The starting design is a nanobody modelled against a galectin from the marsupial order Diprotodontia, with all three CDR loops resting on a surface made mostly of strands. All structures and binding outcomes here are predictions, with no affinity measurements behind them.

Target sequence: MAQPIAAYDMNLTQGAFIRIAGDILPDARHFSIDIGEDNSNFALHFNARFNYLGSHHVIICNTKRGDYFGRERKMKHFPFQRGARTEIFIAFDERFFVVKLHDGFVFSFLNRTDTERINYVGTHGDIAVRSLGFE

Starting nanobody: QVQLQESGGGLVQPGGSLRLSCAASGFTDIPPVMSWVRQAPGEGREWVSSIEVTDGDTYYADSVKGRFTIARDNVKNTLYLLMDSLKSDDTAVYYCARLVILPSHRPKRYWGQGTQVTVSS

Predicted structure:
Amino acid sequence: MAQPIAAYDMNLTQGAFIRIAGDILPDARHFSIDIGEDNSNFALHFNARFNYLGSHHVIICNTKRGDYFGRERKMKHFPFQRGARTEIFIAFDERFFVVKLHDGFVFSFLNRTDTERINYVGTHGDIAVRSLGFE
Amino acid sequence: QVQLQESGGGLVQPGGSLRLSCAASGFTDIPPVMSWVRQAPGEGREWVSSIEVTDGDTYYADSVKGRFTIARDNVKNTLYLLMDSLKSDDTAVYYCARLVILPSHRPKRYWGQGTQVTVSS
């Protein structure tokens, strides 16, 4: 596992744009990007799974409120490779997070919460983050 | 030049139905989400409905849930809003919205010119 990275108290509002650039570990099982109010409340939990929790080469997106995740949304498009460099762009646009992957694939994820701002961005798991940019 | 053109609005009695269409031209990519929003006189824009293009999942504002249906025709590249059981509170200009990912990787939202829906007895 690489060291987790977190940013707090960012007060990012509609139109906020987050860039995550990093290196996926050679033996990666999974990594996540979490976006929300704090480290326990994610409007978006983005989890790339090479082999993790019974999933193989899928992206799982979800919402977390306290100790509880909601309904998983599974994306079968999986452009990540172990040992490779990656770049992920996440925008907060109206009711949706809009995610662009390094290969140009774009998808959206509904903000299931009533939050109108992002105060927390964190990364976990098998990605060594080189930069975390905000605008 | 990209354009969105809404149509299908009109005058209808309470309880009536309408189908709105949104034709897109000049766009070269597939958007991740398309939406309908509306604006009543003297008010801000209110989100009505969205569809995720990749998975086909649909979402509705509480005020229209159960009465409106969003749909997309992938062949015609056309977005629809089927409106049933219309009420006076549904009177508004209805706009479709489409997202484009710019070369800077930022999303930009495009809007049409709108189509008027009027519900009156």

Numbering runs sequentially along each chain, not by an antibody scheme. The binder's Val33, Ser50 and Tyr59 gather around target Phe96, while Glu52 and Asp55 in CDR2 form salt bridges with target Arg73. CDR3 covers the target's Phe17, Phe89 and Val98 and pairs its arginines with nearby acids. Each variant is made from the current lead, initially this design.

H105I, in CDR3, is predicted to destabilize the complex greatly. Binder His105 lies against target Phe17 and Phe89 and hydrogen-bonds to Lys100. Isoleucine has neither a flat ring nor polar side-chain atoms, but the variant yields no reliable pose, so the cause is uncertain.

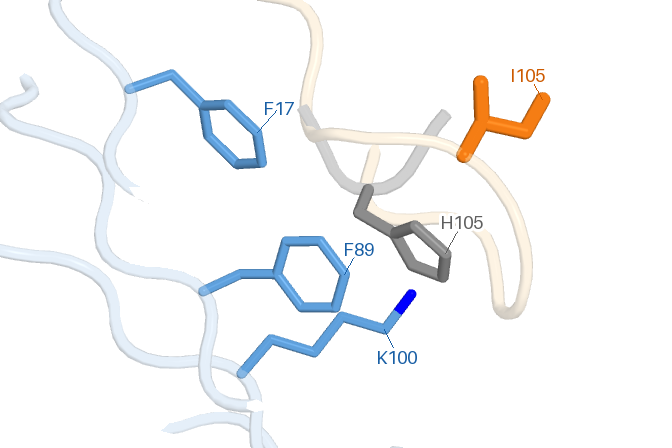
H105I near target Phe17, Phe89 and Lys100, with the old side chain gray, the new one orange and target residues blue. Dashes in these pictures mark polar contacts in a single prediction; some don't hold up in repeat predictions, and the text doesn't count them.

H105G is predicted to leave stability about unchanged, and the current lead stays. Glycine only grazes target Phe17 and Phe89, while binder Ile101 gains contact with target Val98, which may compensate.

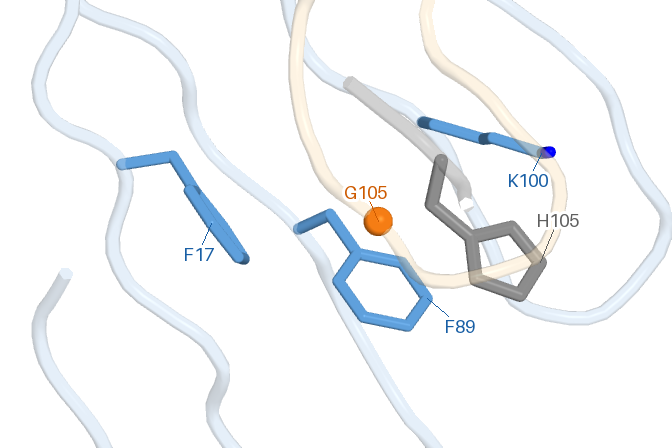
H105G beside target Phe17, Phe89 and Lys100.

Together, V33I, S50D, Y59N and R106L are predicted to destabilize the complex severely. The first three alter the residues around target Phe96, and the fourth removes the charge that pairs with target Glu135. The variant cannot be placed confidently, and no single mutation can be blamed.

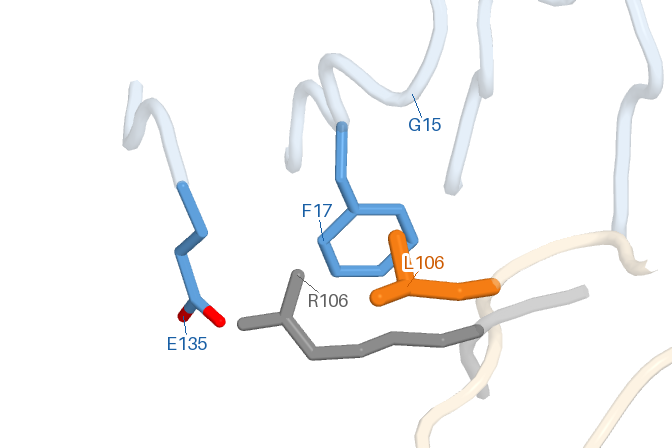
R106L near target Gly15, Phe17 and Glu135.

The CDR3 combination I101Q, H105V, R106M and P107L is predicted to destabilize the complex. The binder's Val105 loses the histidine's aromatic contacts, and its Met106 trades the salt bridge with target Glu135 for contact with Phe89. New packing of binder Leu107 against target Val98 and Lys100 apparently cannot make up the difference.

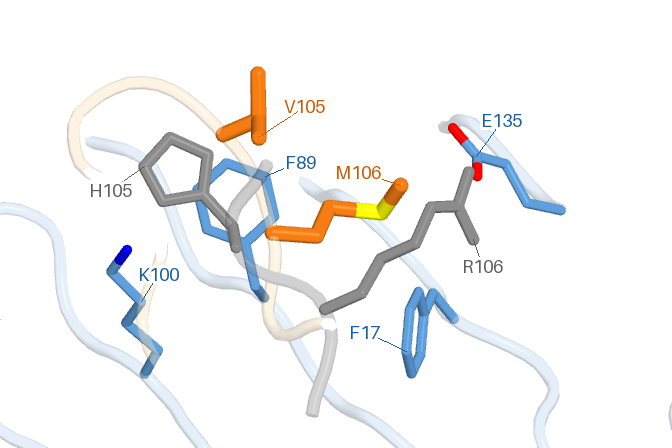
H105V and R106M with target Phe17, Phe89, Lys100 and Glu135.

P32T, in CDR1, is predicted to stabilize the complex, and this variant becomes the current lead. Proline touches target Val106 and Phe107, whereas threonine touches Val98 and Val106. CDR2 also gains: its Glu52 hydrogen-bonds to the backbone of target Ser108, and its Thr54 meets target Phe105. Replacing the rigid proline may let both loops settle against the strands.

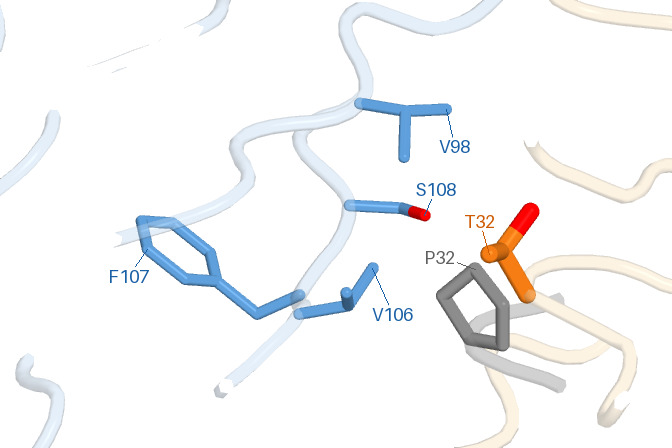
P32T among target Val98, Val106, Phe107 and Ser108.

On this new lead, H105P is predicted to destabilize the complex sharply. Proline keeps contact with target Phe89 but loses Phe17, and the binder's hydrogen bonds to the backbone of target Gly15 and Ser108 disappear. Proline's constrained backbone may shift the binder well beyond the mutated site.

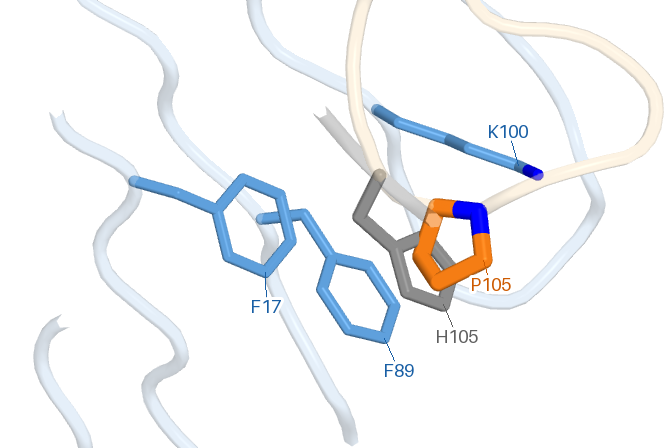
H105P beside target Phe17, Phe89 and Lys100.

T32W is predicted to destabilize the complex greatly. Binder Thr32 fits against target Val98 and Val106, where a bulky indole probably lacks room, although there is no dependable pose to confirm a clash.

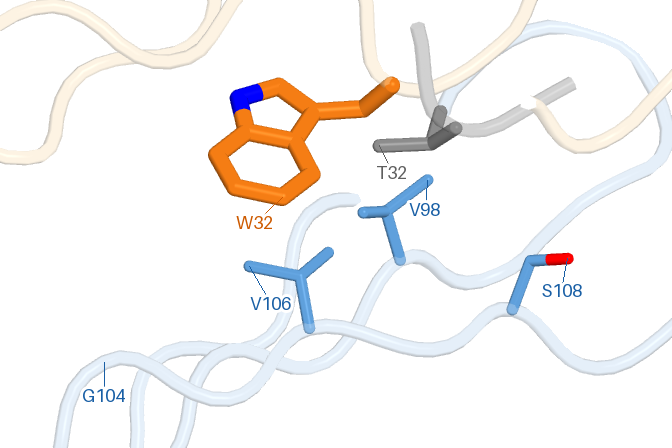
T32W near target Val98, Gly104, Val106 and Ser108.

A variant carrying S50T, D55T, Y59M and S104A is predicted to destabilize the complex severely. In CDR2 it removes a charge facing target Arg73 and a ring lying on target Phe96 and Leu110, while binder Ser104 has little contact to lose. The CDR2 losses are plausible causes, but the pose is unresolved.

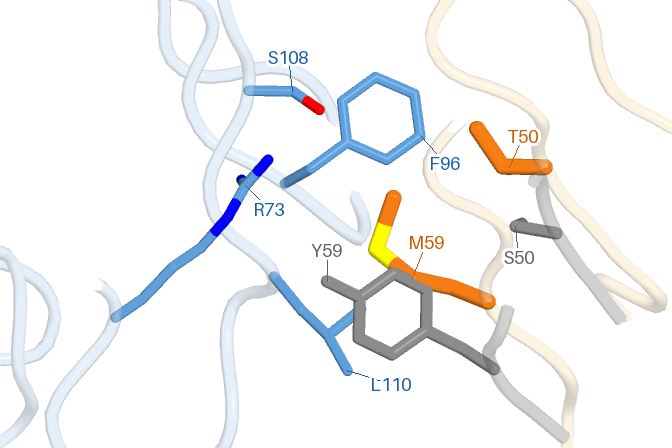
Y59M and S50T with target Arg73, Phe96, Ser108 and Leu110.

R109L, near the end of CDR3, is predicted to destabilize the complex. Arginine forms salt bridges with target Asp93 and Glu94. Leucine still touches Glu94 but cannot pair with either acid, suggesting that charge matters here.

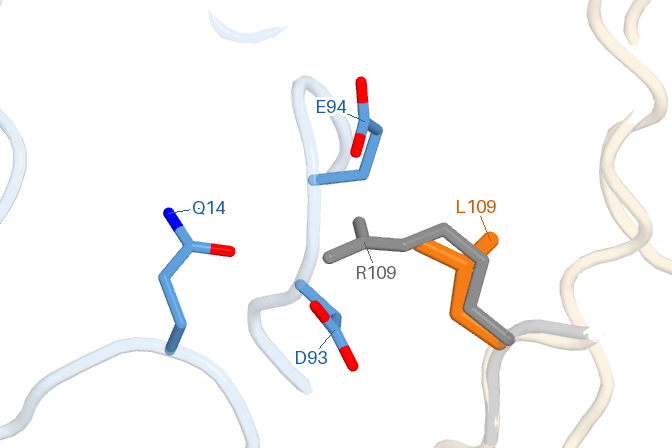
R109L beside target Gln14, Asp93 and Glu94.

At the same position, R109I is predicted to destabilize the complex greatly. The same charge is lost, and now no trustworthy pose emerges. Isoleucine branches closer to the backbone than leucine, which may add a steric cost.

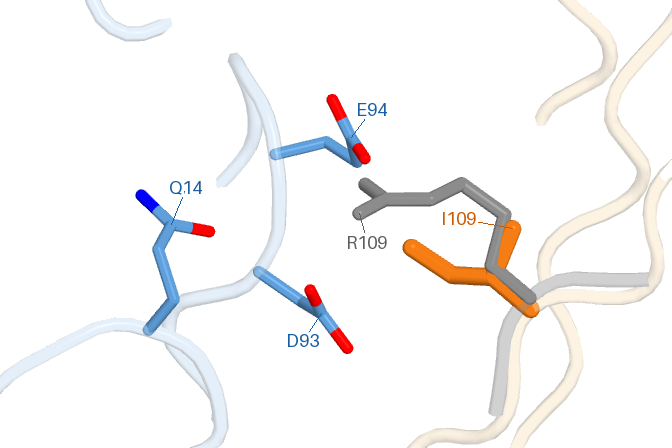
R109I beside target Gln14, Asp93 and Glu94.

H105G, now made with binder Thr32 present, is predicted to destabilize the complex sharply. Glycine again hardly reaches target Phe17 and Phe89, but this time the binder also loses hydrogen bonds to the backbone of target Gly15 and Ser108. The current lead may depend more on the histidine for its seating, so tolerance in one background need not transfer to another.

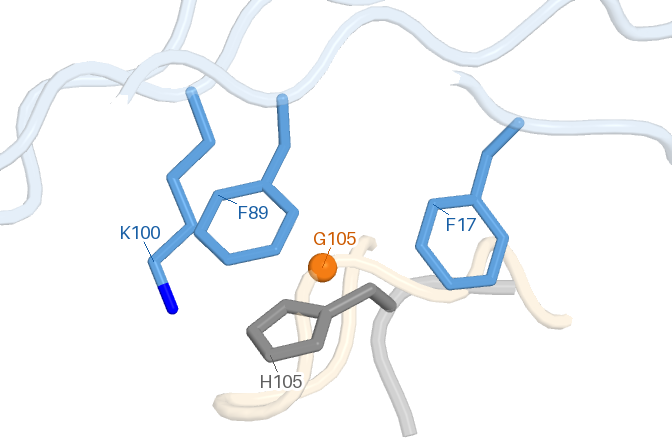
H105G with target Phe17, Phe89 and Lys100.

Combining T32P, E52D, P107I and R109K is predicted to destabilize the complex. Besides undoing the favorable threonine, it shortens the binder's Glu52 to an aspartate that no longer pairs with target Arg73, and salt bridges to target Glu94 and Glu135 also vanish. Binder Ile107 gains a backbone hydrogen bond with target Gly15 and contact with Val98, but any benefit is outweighed.

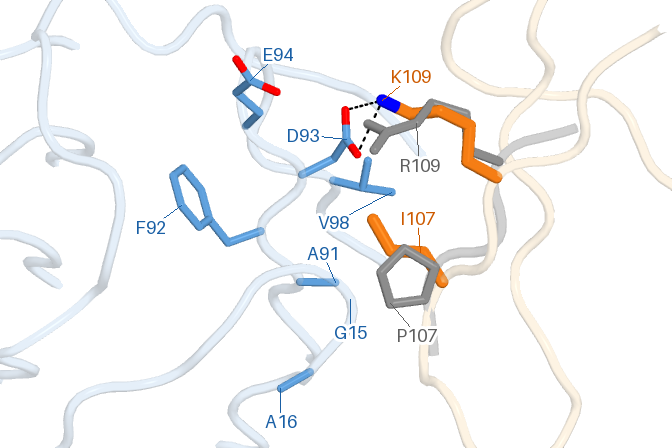
P107I and R109K near target Gly15, Ala91, Asp93, Glu94 and Val98.

Y59R, in CDR2, is predicted to destabilize the complex severely. Tyrosine covers target Phe96 and Leu110, whereas arginine keeps only Leu110 and comes close to target Arg112. Lost aromatic packing and repulsion between positive charges probably both contribute.

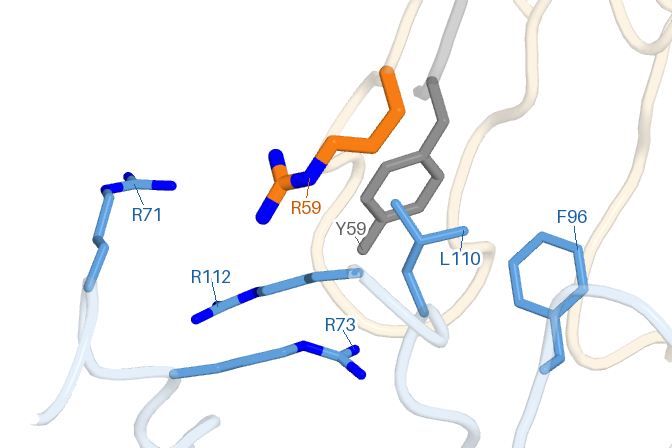
Y59R among target Arg71, Arg73, Phe96, Leu110 and Arg112.

The set S50G, D55T, L99I and R106Y is predicted to destabilize the complex greatly. The binder's Gly50 and Thr55 scarcely reach target Phe96 and Arg73, respectively, while its Ile99 keeps contact with target Asp93. Binder Tyr106 still lies on target Phe17 but offers Glu135 a hydrogen bond in place of a salt bridge. Several weakened contacts may add up.

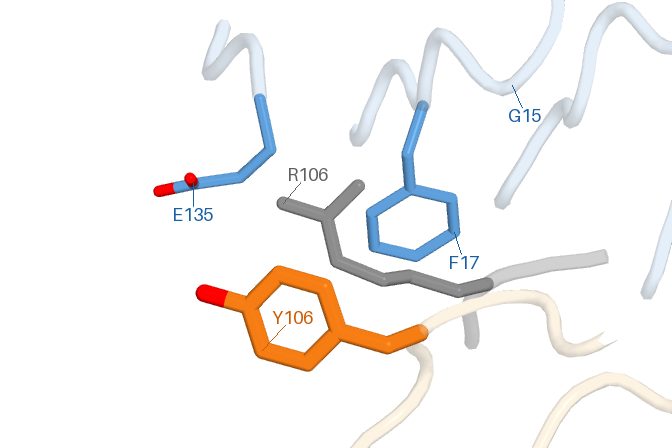
R106Y near target Gly15, Phe17 and Glu135.

P107V, in CDR3, is predicted to stabilize the complex and joins P32T in the current lead. Unlike proline, valine has a backbone NH to donate, and it forms a backbone-to-backbone hydrogen bond with target Gly15. It also keeps contact with target Ala91 and exchanges Asp93 for the nonpolar Val98. Both features plausibly help, and isoleucine's similar contacts suggest that the accompanying mutations masked its benefit earlier.

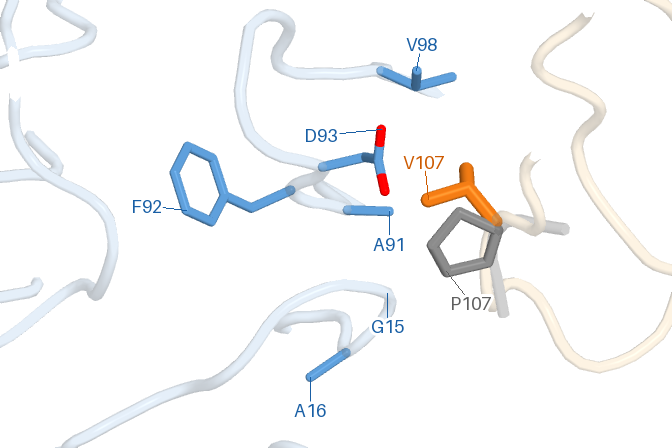
P107V among target Gly15, Ala91, Asp93 and Val98.

Introduced together, T32M, T54M, I101Y and R109H are predicted to destabilize the complex. The binder's Met32 and Tyr101 touch more of the patch around target Val106. However, its Met54 loses threonine's hydrogen bond to that residue's backbone, and its His109 replaces the salt bridges with a hydrogen bond to target Asp93. Extra packing seems not to repay these polar losses.

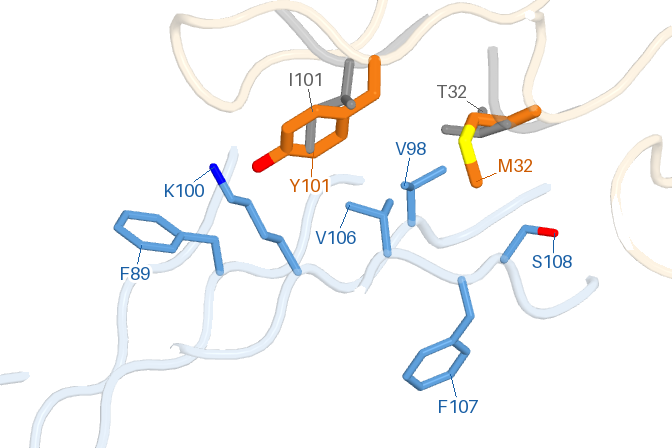
I101Y and T32M near target Val98, Lys100, Val106 and Phe107.

The combination P31V, I101L, S104D and R109K is predicted to stabilize the complex, and all four mutations pass into the current lead. Binder Leu101 spans target Val98, Lys100 and Val106, where isoleucine reaches only Lys100. Binder Lys109 keeps the salt bridge to target Asp93 but not Glu94. The binder's Val31 makes no lasting contact, and its Asp104 only brushes target Phe17. Leucine's fit is an appealing explanation, but no variant isolates it.

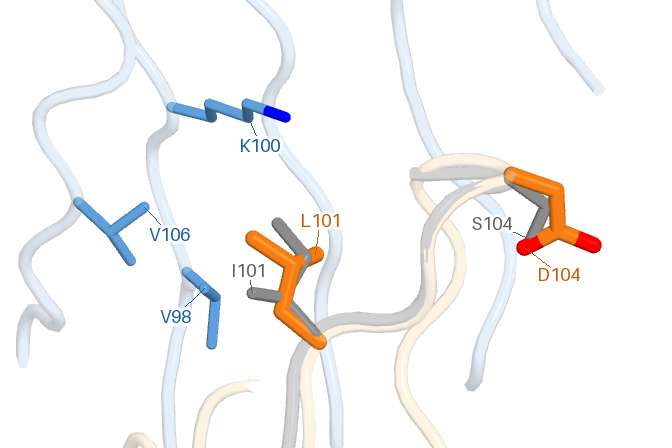
I101L and S104D with target Val98, Lys100 and Val106.

Changing CDR3 with D104S, H105D, R106P and V107Y is predicted to destabilize the complex severely. This replaces the side chains covering target Phe17 and Phe89 and puts a large ring where valine fits against target Ala91 and Val98. Lost packing and crowding are both possible, but no reliable pose is available to distinguish them.

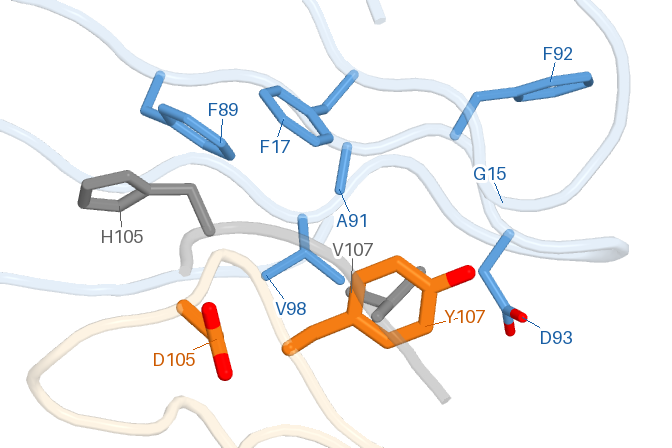
V107Y and H105D near target Phe17, Phe89, Ala91 and Val98.

The best design overall carries P31V, P32T, I101L, S104D, P107V and R109K, and is predicted to form a far more stable complex than the starting nanobody.

Its sequence: QVQLQESGGGLVQPGGSLRLSCAASGFTDIVTVMSWVRQAPGEGREWVSSIEVTDGDTYYADSVKGRFTIARDNVKNTLYLLMDSLKSDDTAVYYCARLVLLPDHRVKKYWGQGTQVTVSS

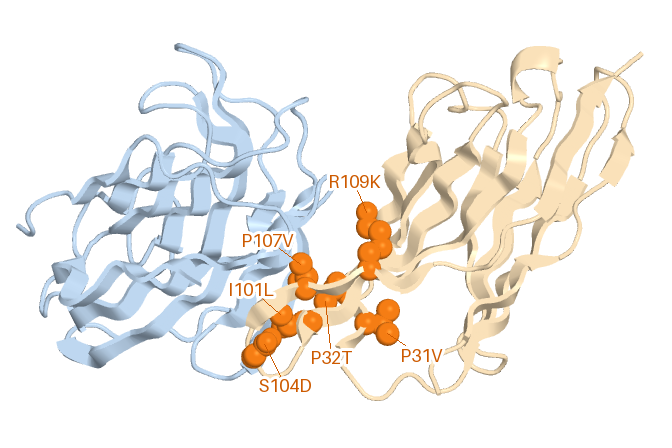
The final complex, with the target pale blue, the binder pale orange and side chains that differ from the start as orange spheres.

Against this target, the predictions favor modestly sized side chains over the strands, together with hydrogen bonds to the target's backbone. On the binder, that means threonine at 32 and valine at 107, each supported by a single mutation, and, less certainly, leucine at 101 and threonine at 54. They also favor rings against the target's phenylalanines: binder Tyr59 on Phe96, and binder His105 on Phe17 and Phe89. Around this packing they prefer complementary charges, with the binder's acids at 52, 55 and 57 facing target Arg73, and lysine or arginine at 109 facing target Asp93.

The predictions disfavor proline at binder positions 32, 105 and 107, great bulk at 32, arginine at 59, nonpolar side chains at 109, and combinations that gain packing at the expense of established salt bridges and backbone hydrogen bonds.